# Substitutions in a nanobody designed against a bacterial XRE family transcriptional regulator

Target, the XRE family transcriptional regulator: MSKPNPIPIRLKEARKRANMTQKELGIRIGMDQSSASSRMNHYEKDRHTPDVQTLQRMADELGVPLNYFFCENTESAELACLISRLSTEEKQKLIEQLNK

Starting nanobody (both chains numbered sequentially): QVQLQESGGGLVQPGGSLRLSCAASGFTLDNYHMSWVRQAPGEGREWVSDINAKYGSTFYADSVKGRFTIARDNVKNTLYLLMDSLKSDDTAVYYCARSYGAGLVRTNFGPAHWGQGTQVTVSS

The predicted pose of the binder on its target:
């Protein structure tokens, strides 16, 4: 039943995809320049779990939806990103298609 | 339809100033990350500056920090790049871009919308 915390893996994945350092991402979400690198490293090493507000700020900067950070596997994470980019109408059509 | 139209480029002496504009249509500027990217002759695209959609926070490449200022006018739906103390190395075509996140513009990963660009030439 125990599952690994997906947040560190998803955070590192999205940050590296965006070609950002830990320091840069930390500064972008409002961390002080002197502590940004260490605080971000603690999130990626699972020494500290970000709260929801901090995850949302990171999601906004990295261009991923909030639920991306909770995806247990790569396929679910990619689907979350793709779905988040659909219009409301496109999402409604997809929901209808999948419910058939 | 999303459109971005850059203007305000031109020929300027070293040490001079320019203000670039990017008129946006088909969307509201403050709902997206907006960026300036430049491309010098024979080079790849270089990220210059961006402004965060929700928080309005601004960020700059080290090469332009202290000389350039990004700003937006939500009433005119227009993004600006105020460039001071221009150097020959700033010569490039400047593009504005829209994305869902800052990293997506800089790496060409994921969707982004680009303008057609405006030429800035700094020469004595």
């Amino acid at each position: 039943m125990s599952k690994p915390n997906p947040i560190p893996i998803r955070l590192k994945e999205a940050r590296k995809r965006a070609n950002m350092t830990q320091k840069e991402l930390g500064i972008r979400i409002g961390m002080d320049q002197s502590s940004a690198s260490s605080r971000m490293n603690h999130y990626e090493k699972d020494r500290h779990t970000p709260d929801v507000q901090t995850l949302q700020r990171m999601a906004d900067e990295l261009g991923v939806p909030l639920n991306y950070f909770f995806c247990e596997n790569t396929e679910s994470a990619e689907l979350a990103c793709l779905i988040s980019r659909l219009s409301t109408e496109e999402k409604q059509k997809l929901i209808e298609q999948l419910n058939k | 339809q999303v459109q971005l139209q850059e203007s305000g480029g031109g020929l300027v002496q070293p040490g001079g100033s320019l203000r670039l504009s990017c008129a946006a249509s088909g969307f509201t500027l403050d709902n997206y990350h907006m960026s300036w990217v430049r491309q010098a002759p024979g080079e790849g695209r270089e990220w210059v500056s961006d402004i965060n959609a929700k928080y309005g926070s601004t960020f700059y490449a080290d090469s332009v920090k202290g000389r350039f200022t990004i700003a937006r006018d939500n009433v005119k739906n227009t993004l600006y790049l105020l460039m001071d103390s221009l150097k020959s190395d700033d010569t490039a075509v400047y593009y504005c871009a829209r994305s869902y996140g800052a990293g997506l513009v800089r790496t060409n990963f994921g969707p982004a919308h680009w303008g057609q660009g405006t030429q800035v030439t700094v020469s004595s």

All structures and binding effects described here were computed, and would need experiments to confirm them.

## 1. A102D/G103I

In the binder's CDR3, Ala102 formed a backbone-to-backbone hydrogen bond with target Glu61, while Gly103 grazed target Ala18, Met20 and Glu61. With A102D/G103I, predicted binding was much weaker, and the starting design remained the parent, the best design so far. No reliable pose emerged, possibly because the larger side chains crowded the loop or the aspartate repelled Glu61.

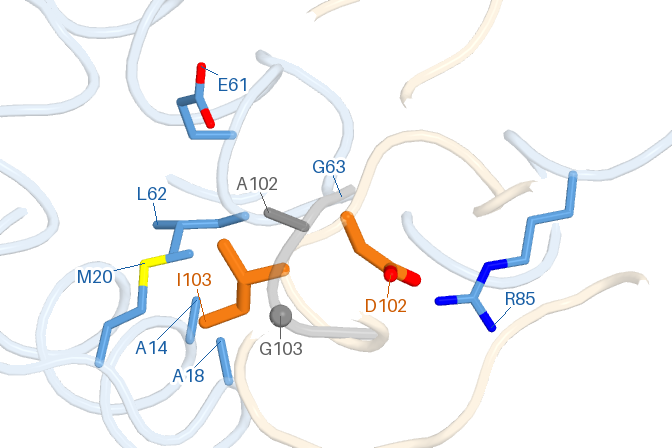
A102D/G103I overlaid on the parent's pose, with old side chains gray, new ones orange and target residues, including Ala18, Met20 and Glu61, blue. Dashes in these pictures mark polar contacts in a single prediction; the text follows the consensus of the predictions, so the two can differ.

## 2. A53L

Binder Ala53, in CDR2, had no consistent contact with the target. Its replacement by leucine was computed to be favorable and was carried forward. Leu53 made no lasting contact either, but binder Tyr55 gained packing and a hydrogen bond with target Asp60, suggesting an indirect effect on the loop's position.

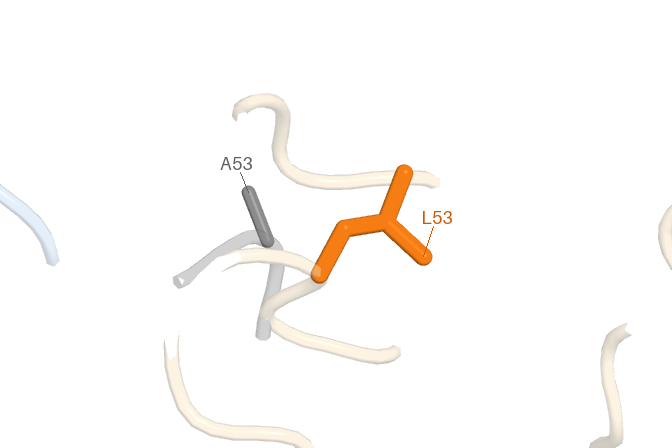
A53L, with no target residue near enough to be drawn.

## 3. Y55R/A102P

Binder Tyr55 in CDR2 lay against target Arg57 and Asp60, hydrogen bonding to the latter, and binder Ala102 bonded to the backbone of target Glu61. Y55R/A102P weakened predicted binding and was dropped. Arg55 formed a salt bridge with Glu61, and Pro102 touched target Met20, Arg28 and Glu61. These contacts apparently did not replace those lost, although the effects of the two substitutions could not be separated.

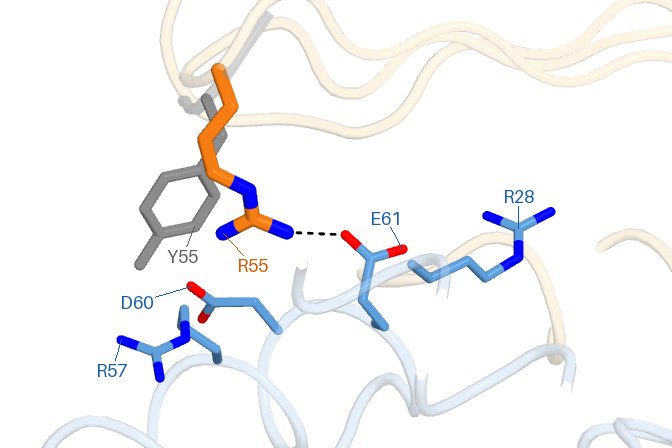
Y55R with target Arg28, Arg57, Asp60 and Glu61.

## 4. N52Y/Y100K

This trial replaced binder Asn52, a CDR2 hydrogen-bond partner of target Glu61, and binder Tyr100, which rested on target Arg85 from CDR3. The pair was computed to be highly unfavorable and was rejected. The variant could not be placed with confidence. A tyrosine may have been too large at position 52, or the lysine may have been repelled by Arg85.

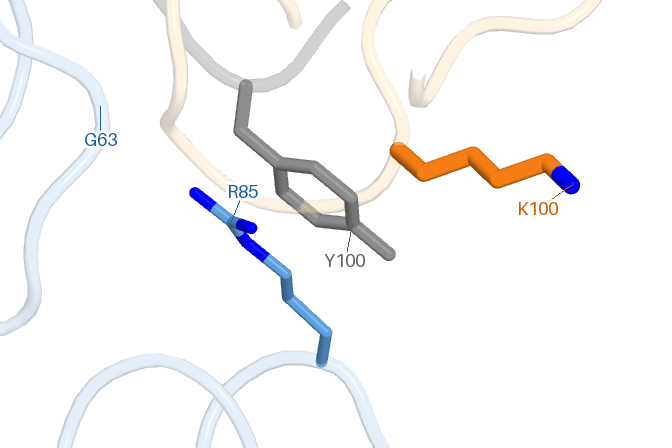
Y100K overlaid on the parent's pose, beside target Gly63 and Arg85.

## 5. S57T/L104F

Binder Ser57 in CDR2 only brushed target Glu61, and binder Leu104 in CDR3 just reached target Gly63 and Arg85. Predicted binding was stronger with S57T/L104F, which became the parent. Thr57 stayed peripheral, whereas Phe104 packed against Gly63 and Arg85, and binder Arg106 gained a hydrogen bond to the backbone of target Asn19. The broad ring plausibly covered this surface better, but this trial alone could not assign the credit.

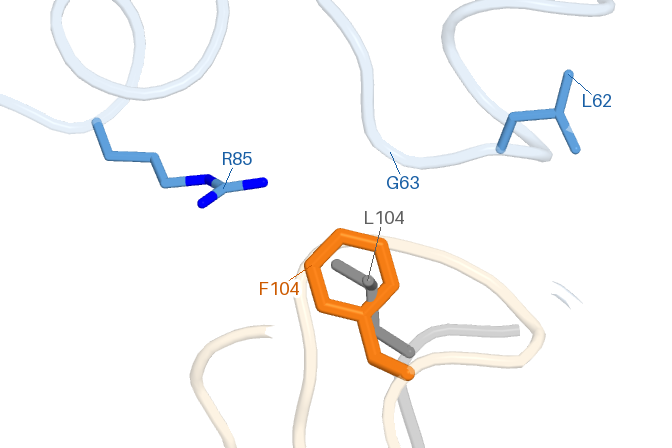
L104F with target Leu62, Gly63 and Arg85.

## 6. A102I

Isoleucine replaced binder Ala102, which still had its backbone hydrogen bond with target Glu61. Predicted binding became much weaker, so alanine stayed. Ile102 contacted target Met20, but the hydrogen bond disappeared, as did the packing of binder His33 on Glu61 and binder Thr107 on target Ala18. The bulky, branched side chain probably kept neighboring residues from seating closely.

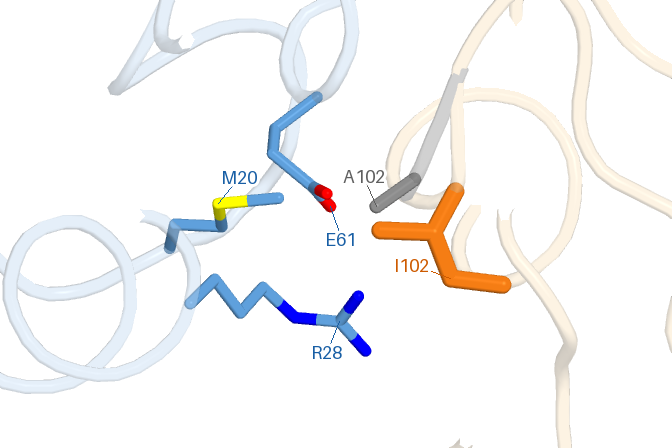
A102I with target Met20, Arg28 and Glu61.

## 7. H33R/G103I

In the binder, His33 of CDR1 packed against and hydrogen bonded to target Glu61, while Gly103 lightly touched target Ala18. H33R/G103I was computed to be strongly unfavorable and was discarded. No dependable pose was found, even though arginine complements glutamate in charge. Added bulk at either position was a possible cause.

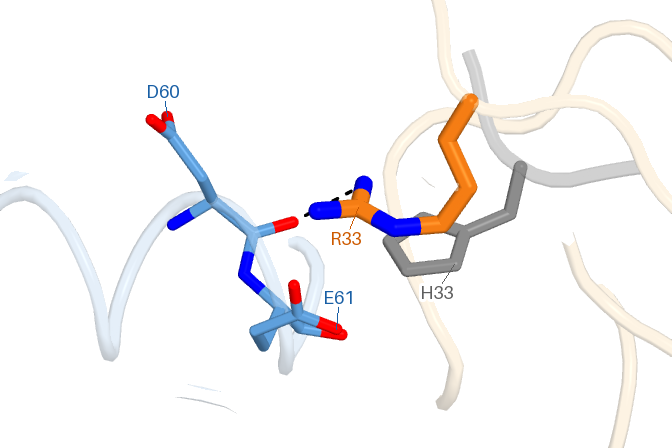
H33R with target Asp60 and Glu61.

## 8. F59Q

Binder Phe59 in CDR2, which rested against target Ile27 and Arg28, was changed to glutamine. Much weaker predicted binding followed, and the parent was retained. The model gave no convincing bound arrangement. A flexible polar amide was probably a poor replacement for a flat ring, which can cover both an aliphatic side chain and the face of an arginine.

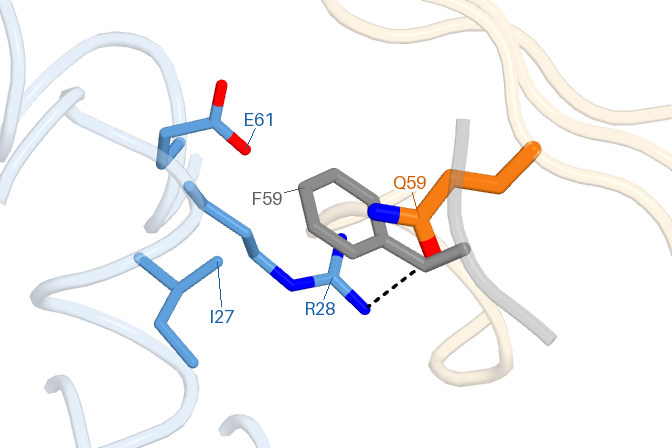
F59Q with target Ile27, Arg28 and Glu61.

## 9. F104L

Binder Phe104, packed against target Gly63 and Arg85, was returned to leucine with Thr57 left in place. The reversion was computed to be unfavorable and was not kept. Leu104 held no stable contact, binder Lys54 lost its packing on target Asp60, and binder Arg106 lost its bond to target Asn19. This isolated a benefit of phenylalanine, which may also have steadied contacts beyond its own.

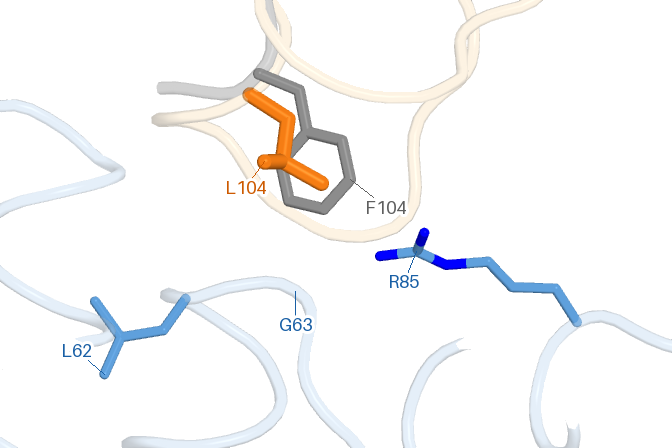
F104L with target Leu62, Gly63 and Arg85.

## 10. F59Y

F59Y added a hydroxyl to the binder ring that lay on target Ile27 and Arg28. Predicted binding was essentially unchanged, and the parent kept phenylalanine. Tyr59 packed against target Glu24 and Arg28, and binder Thr57 gained a hydrogen bond to target Arg57. Preserving the aromatic ring seemed to matter more than adding a polar contact.

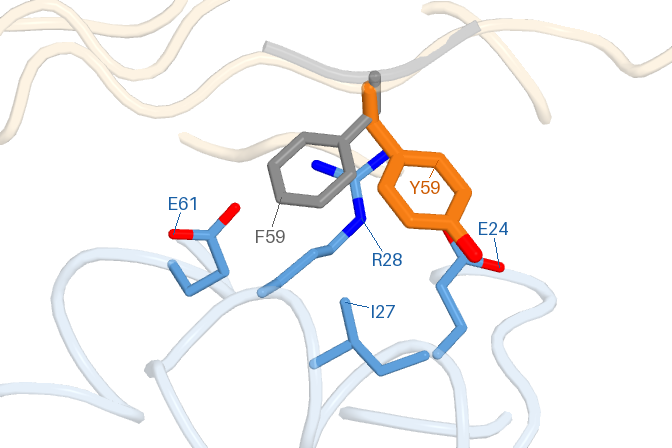
F59Y with target Glu24, Ile27, Arg28 and Glu61.

## 11. Y100A

Binder Tyr100, which leaned on target Arg85, was cut back to alanine. This made predicted binding much weaker, and tyrosine was retained. With no trustworthy pose, new contacts could not be assigned, but losing the ring's packing against the arginine was a likely cause.

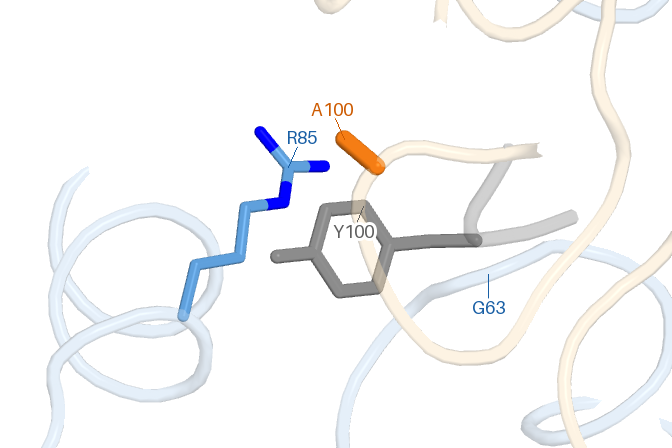
Y100A overlaid on the parent's pose, beside target Gly63 and Arg85.

## 12. Y55H

Histidine replaced binder Tyr55, which packed against target Arg57 and Asp60 and hydrogen bonded to Asp60. The substitution was computed to be unfavorable and was set aside. His55 preserved both interactions with Asp60 but not the packing on Arg57, and binder Arg106 lost its bond to target Asn19. The smaller ring apparently could not span both target residues.

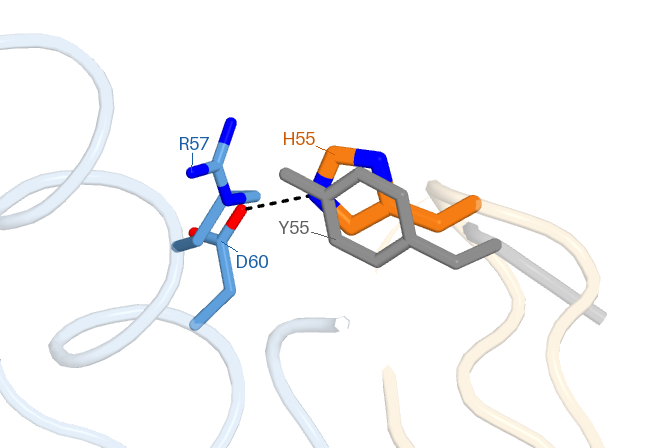
Y55H with target Arg57 and Asp60.

## 13. G101S

Binder Gly101 in CDR3 made only glancing contact with target Glu61, Leu62 and Gly63. Serine gave stronger predicted binding, and this variant became the parent. Ser101 hydrogen bonded to the Glu61 backbone and packed against Leu62. Elsewhere in the binder, His33 moved its hydrogen bond from Glu61 to the backbone of target Asp60, Ala102 lost its backbone bond, and Phe104 traded Gly63 for target Ala18. A small polar side chain seemed to fill unused space and give the loop an alternative anchor.

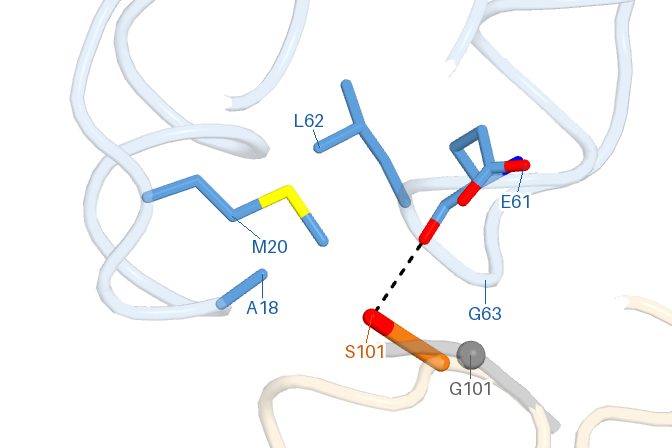
G101S with target Ala18, Met20, Glu61, Leu62 and Gly63.

## 14. Y55R/Y100A

Two binder tyrosines were replaced: Tyr55, which engaged target Arg57 and Asp60, and Tyr100, which now covered target Gly63 and Arg85. Predicted binding was weaker, and neither substitution was adopted. Arg55 formed a salt bridge with Asp60 but lay against the like-charged Arg57, Ala100 scarcely reached the target, and binder His33 lost its bond to Asp60. Repulsion and lost aromatic packing may both have contributed. The penalty was milder than for Y100A alone, but the parents differed, so no rescue could be credited to Arg55.

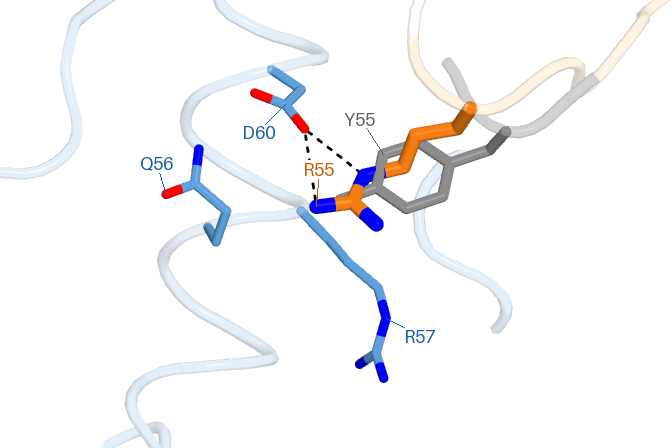
Y55R with target Gln56, Arg57 and Asp60.

## 15. F104P

Proline was introduced in place of binder Phe104, now resting on target Ala18. The change was computed to be highly unfavorable and was rejected. Pro104 only skimmed target Met20, Arg28 and Glu61, and the pose shifted. Binder His33 and Ser101 gained contacts with target Glu61 and Gly63, respectively, but binder His33, Lys54 and Tyr55 each lost an interaction with target Asp60. Besides removing the ring, proline may have forced a different loop shape.

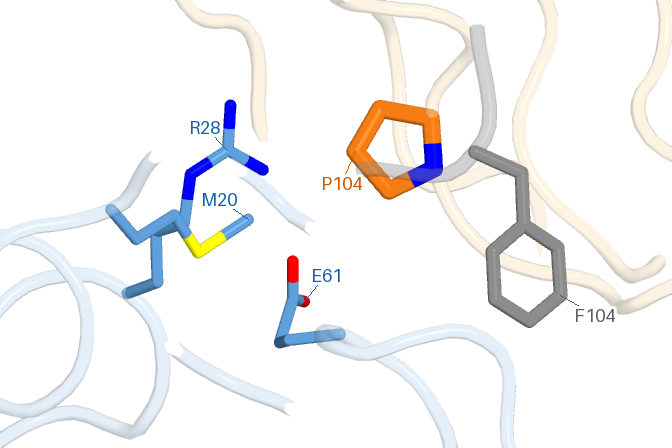
F104P with the parent overlaid on the new pose, near target Met20, Arg28 and Glu61.

## 16. F59I

Binder Phe59, lying against target Arg28, was exchanged for isoleucine. Predicted binding was far weaker than for the parent, which was kept. No well-defined pose was obtained. Together with the glutamine and tyrosine results, this suggested that the position needed a flat aromatic face and that hydrophobicity alone was insufficient.

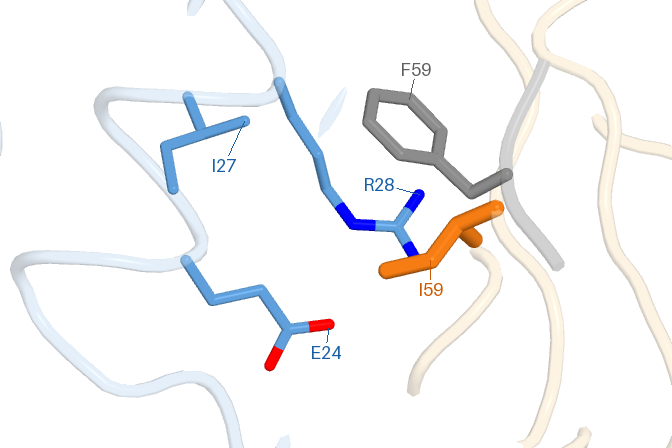
F59I with target Glu24, Ile27 and Arg28.

## 17. H33Y

Binder His33 hydrogen bonded to the backbone of target Asp60 and packed against target Glu61. Tyrosine in its place was computed to be strongly unfavorable and was not carried forward. The variant's placement on the target was uncertain. Like the arginine tried earlier, tyrosine is longer than histidine and may not have fitted so near the target backbone.

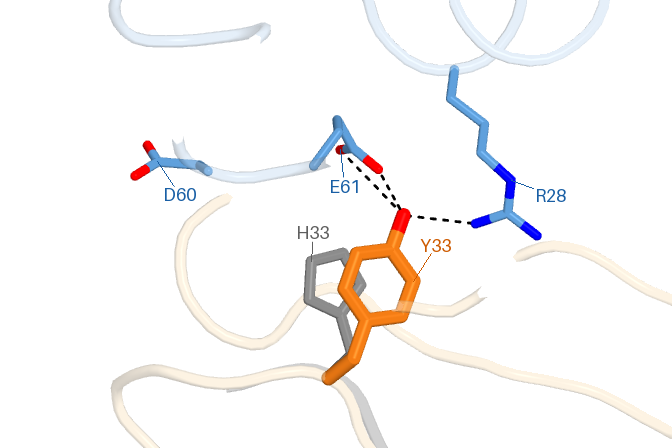
H33Y with target Arg28, Asp60 and Glu61.

## 18. F59V/A102L

Binder Phe59 packed against target Arg28, which binder Ala102 touched only marginally. F59V/A102L left predicted binding much weaker, and the parent stood. No reliable pose was available to interpret. Either substitution could have been responsible, since removing the ring at position 59 and enlarging position 102 had each been costly alone.

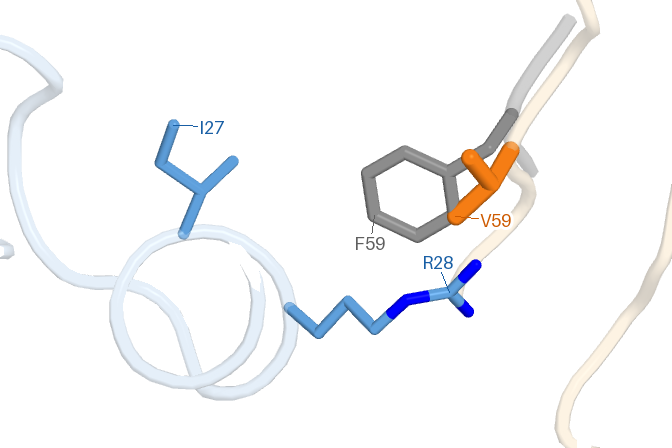
F59V with target Ile27 and Arg28.

## Final design and target preferences

The best design, from trial 13, carried A53L/S57T/G101S/L104F. Its predicted binding was much stronger than that of the starting nanobody, and its interface was modelled with moderate confidence.

Final sequence: QVQLQESGGGLVQPGGSLRLSCAASGFTLDNYHMSWVRQAPGEGREWVSDINLKYGTTFYADSVKGRFTIARDNVKNTLYLLMDSLKSDDTAVYYCARSYSAGFVRTNFGPAHWGQGTQVTVSS

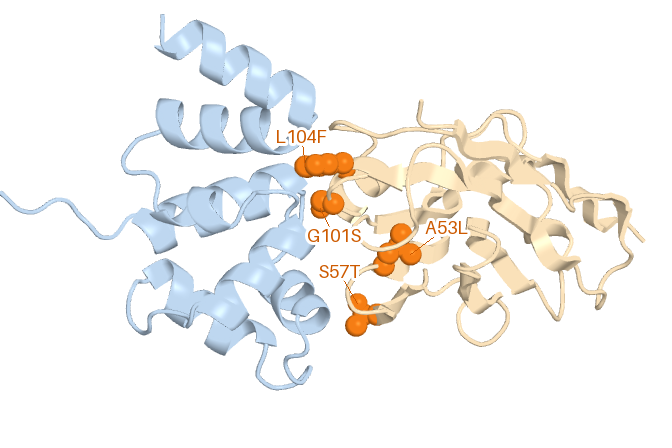
The final complex, with the target pale blue, the binder pale orange and side chains that differ from the start as orange spheres.

The predictions favored a binder that met target Asp60 and Glu61 with well-fitted polar groups: hydrogen bonds from His33, Asn52, Tyr55 and Ser101, and a salt bridge from Lys54. Binder Asp50 and Arg106 added salt bridges to target Arg28 and Glu24, respectively, although neither was varied. Around these contacts, aromatic binder side chains were preferred: Tyr55 on target Arg57, phenylalanine or tyrosine at position 59 on target Arg28, Tyr100 on target Gly63 and Arg85, and Phe104 on target Ala18. Binder Leu53 appeared to help indirectly, while Thr57 had no demonstrated benefit of its own.

The predictions disfavored removing those rings, lengthening binder His33, adding bulk at binder Ala102 or placing proline at position 104. Arginine at binder position 55 and isoleucine at 103 appeared only in pairs computed to be unfavorable, so the case for avoiding them was less direct.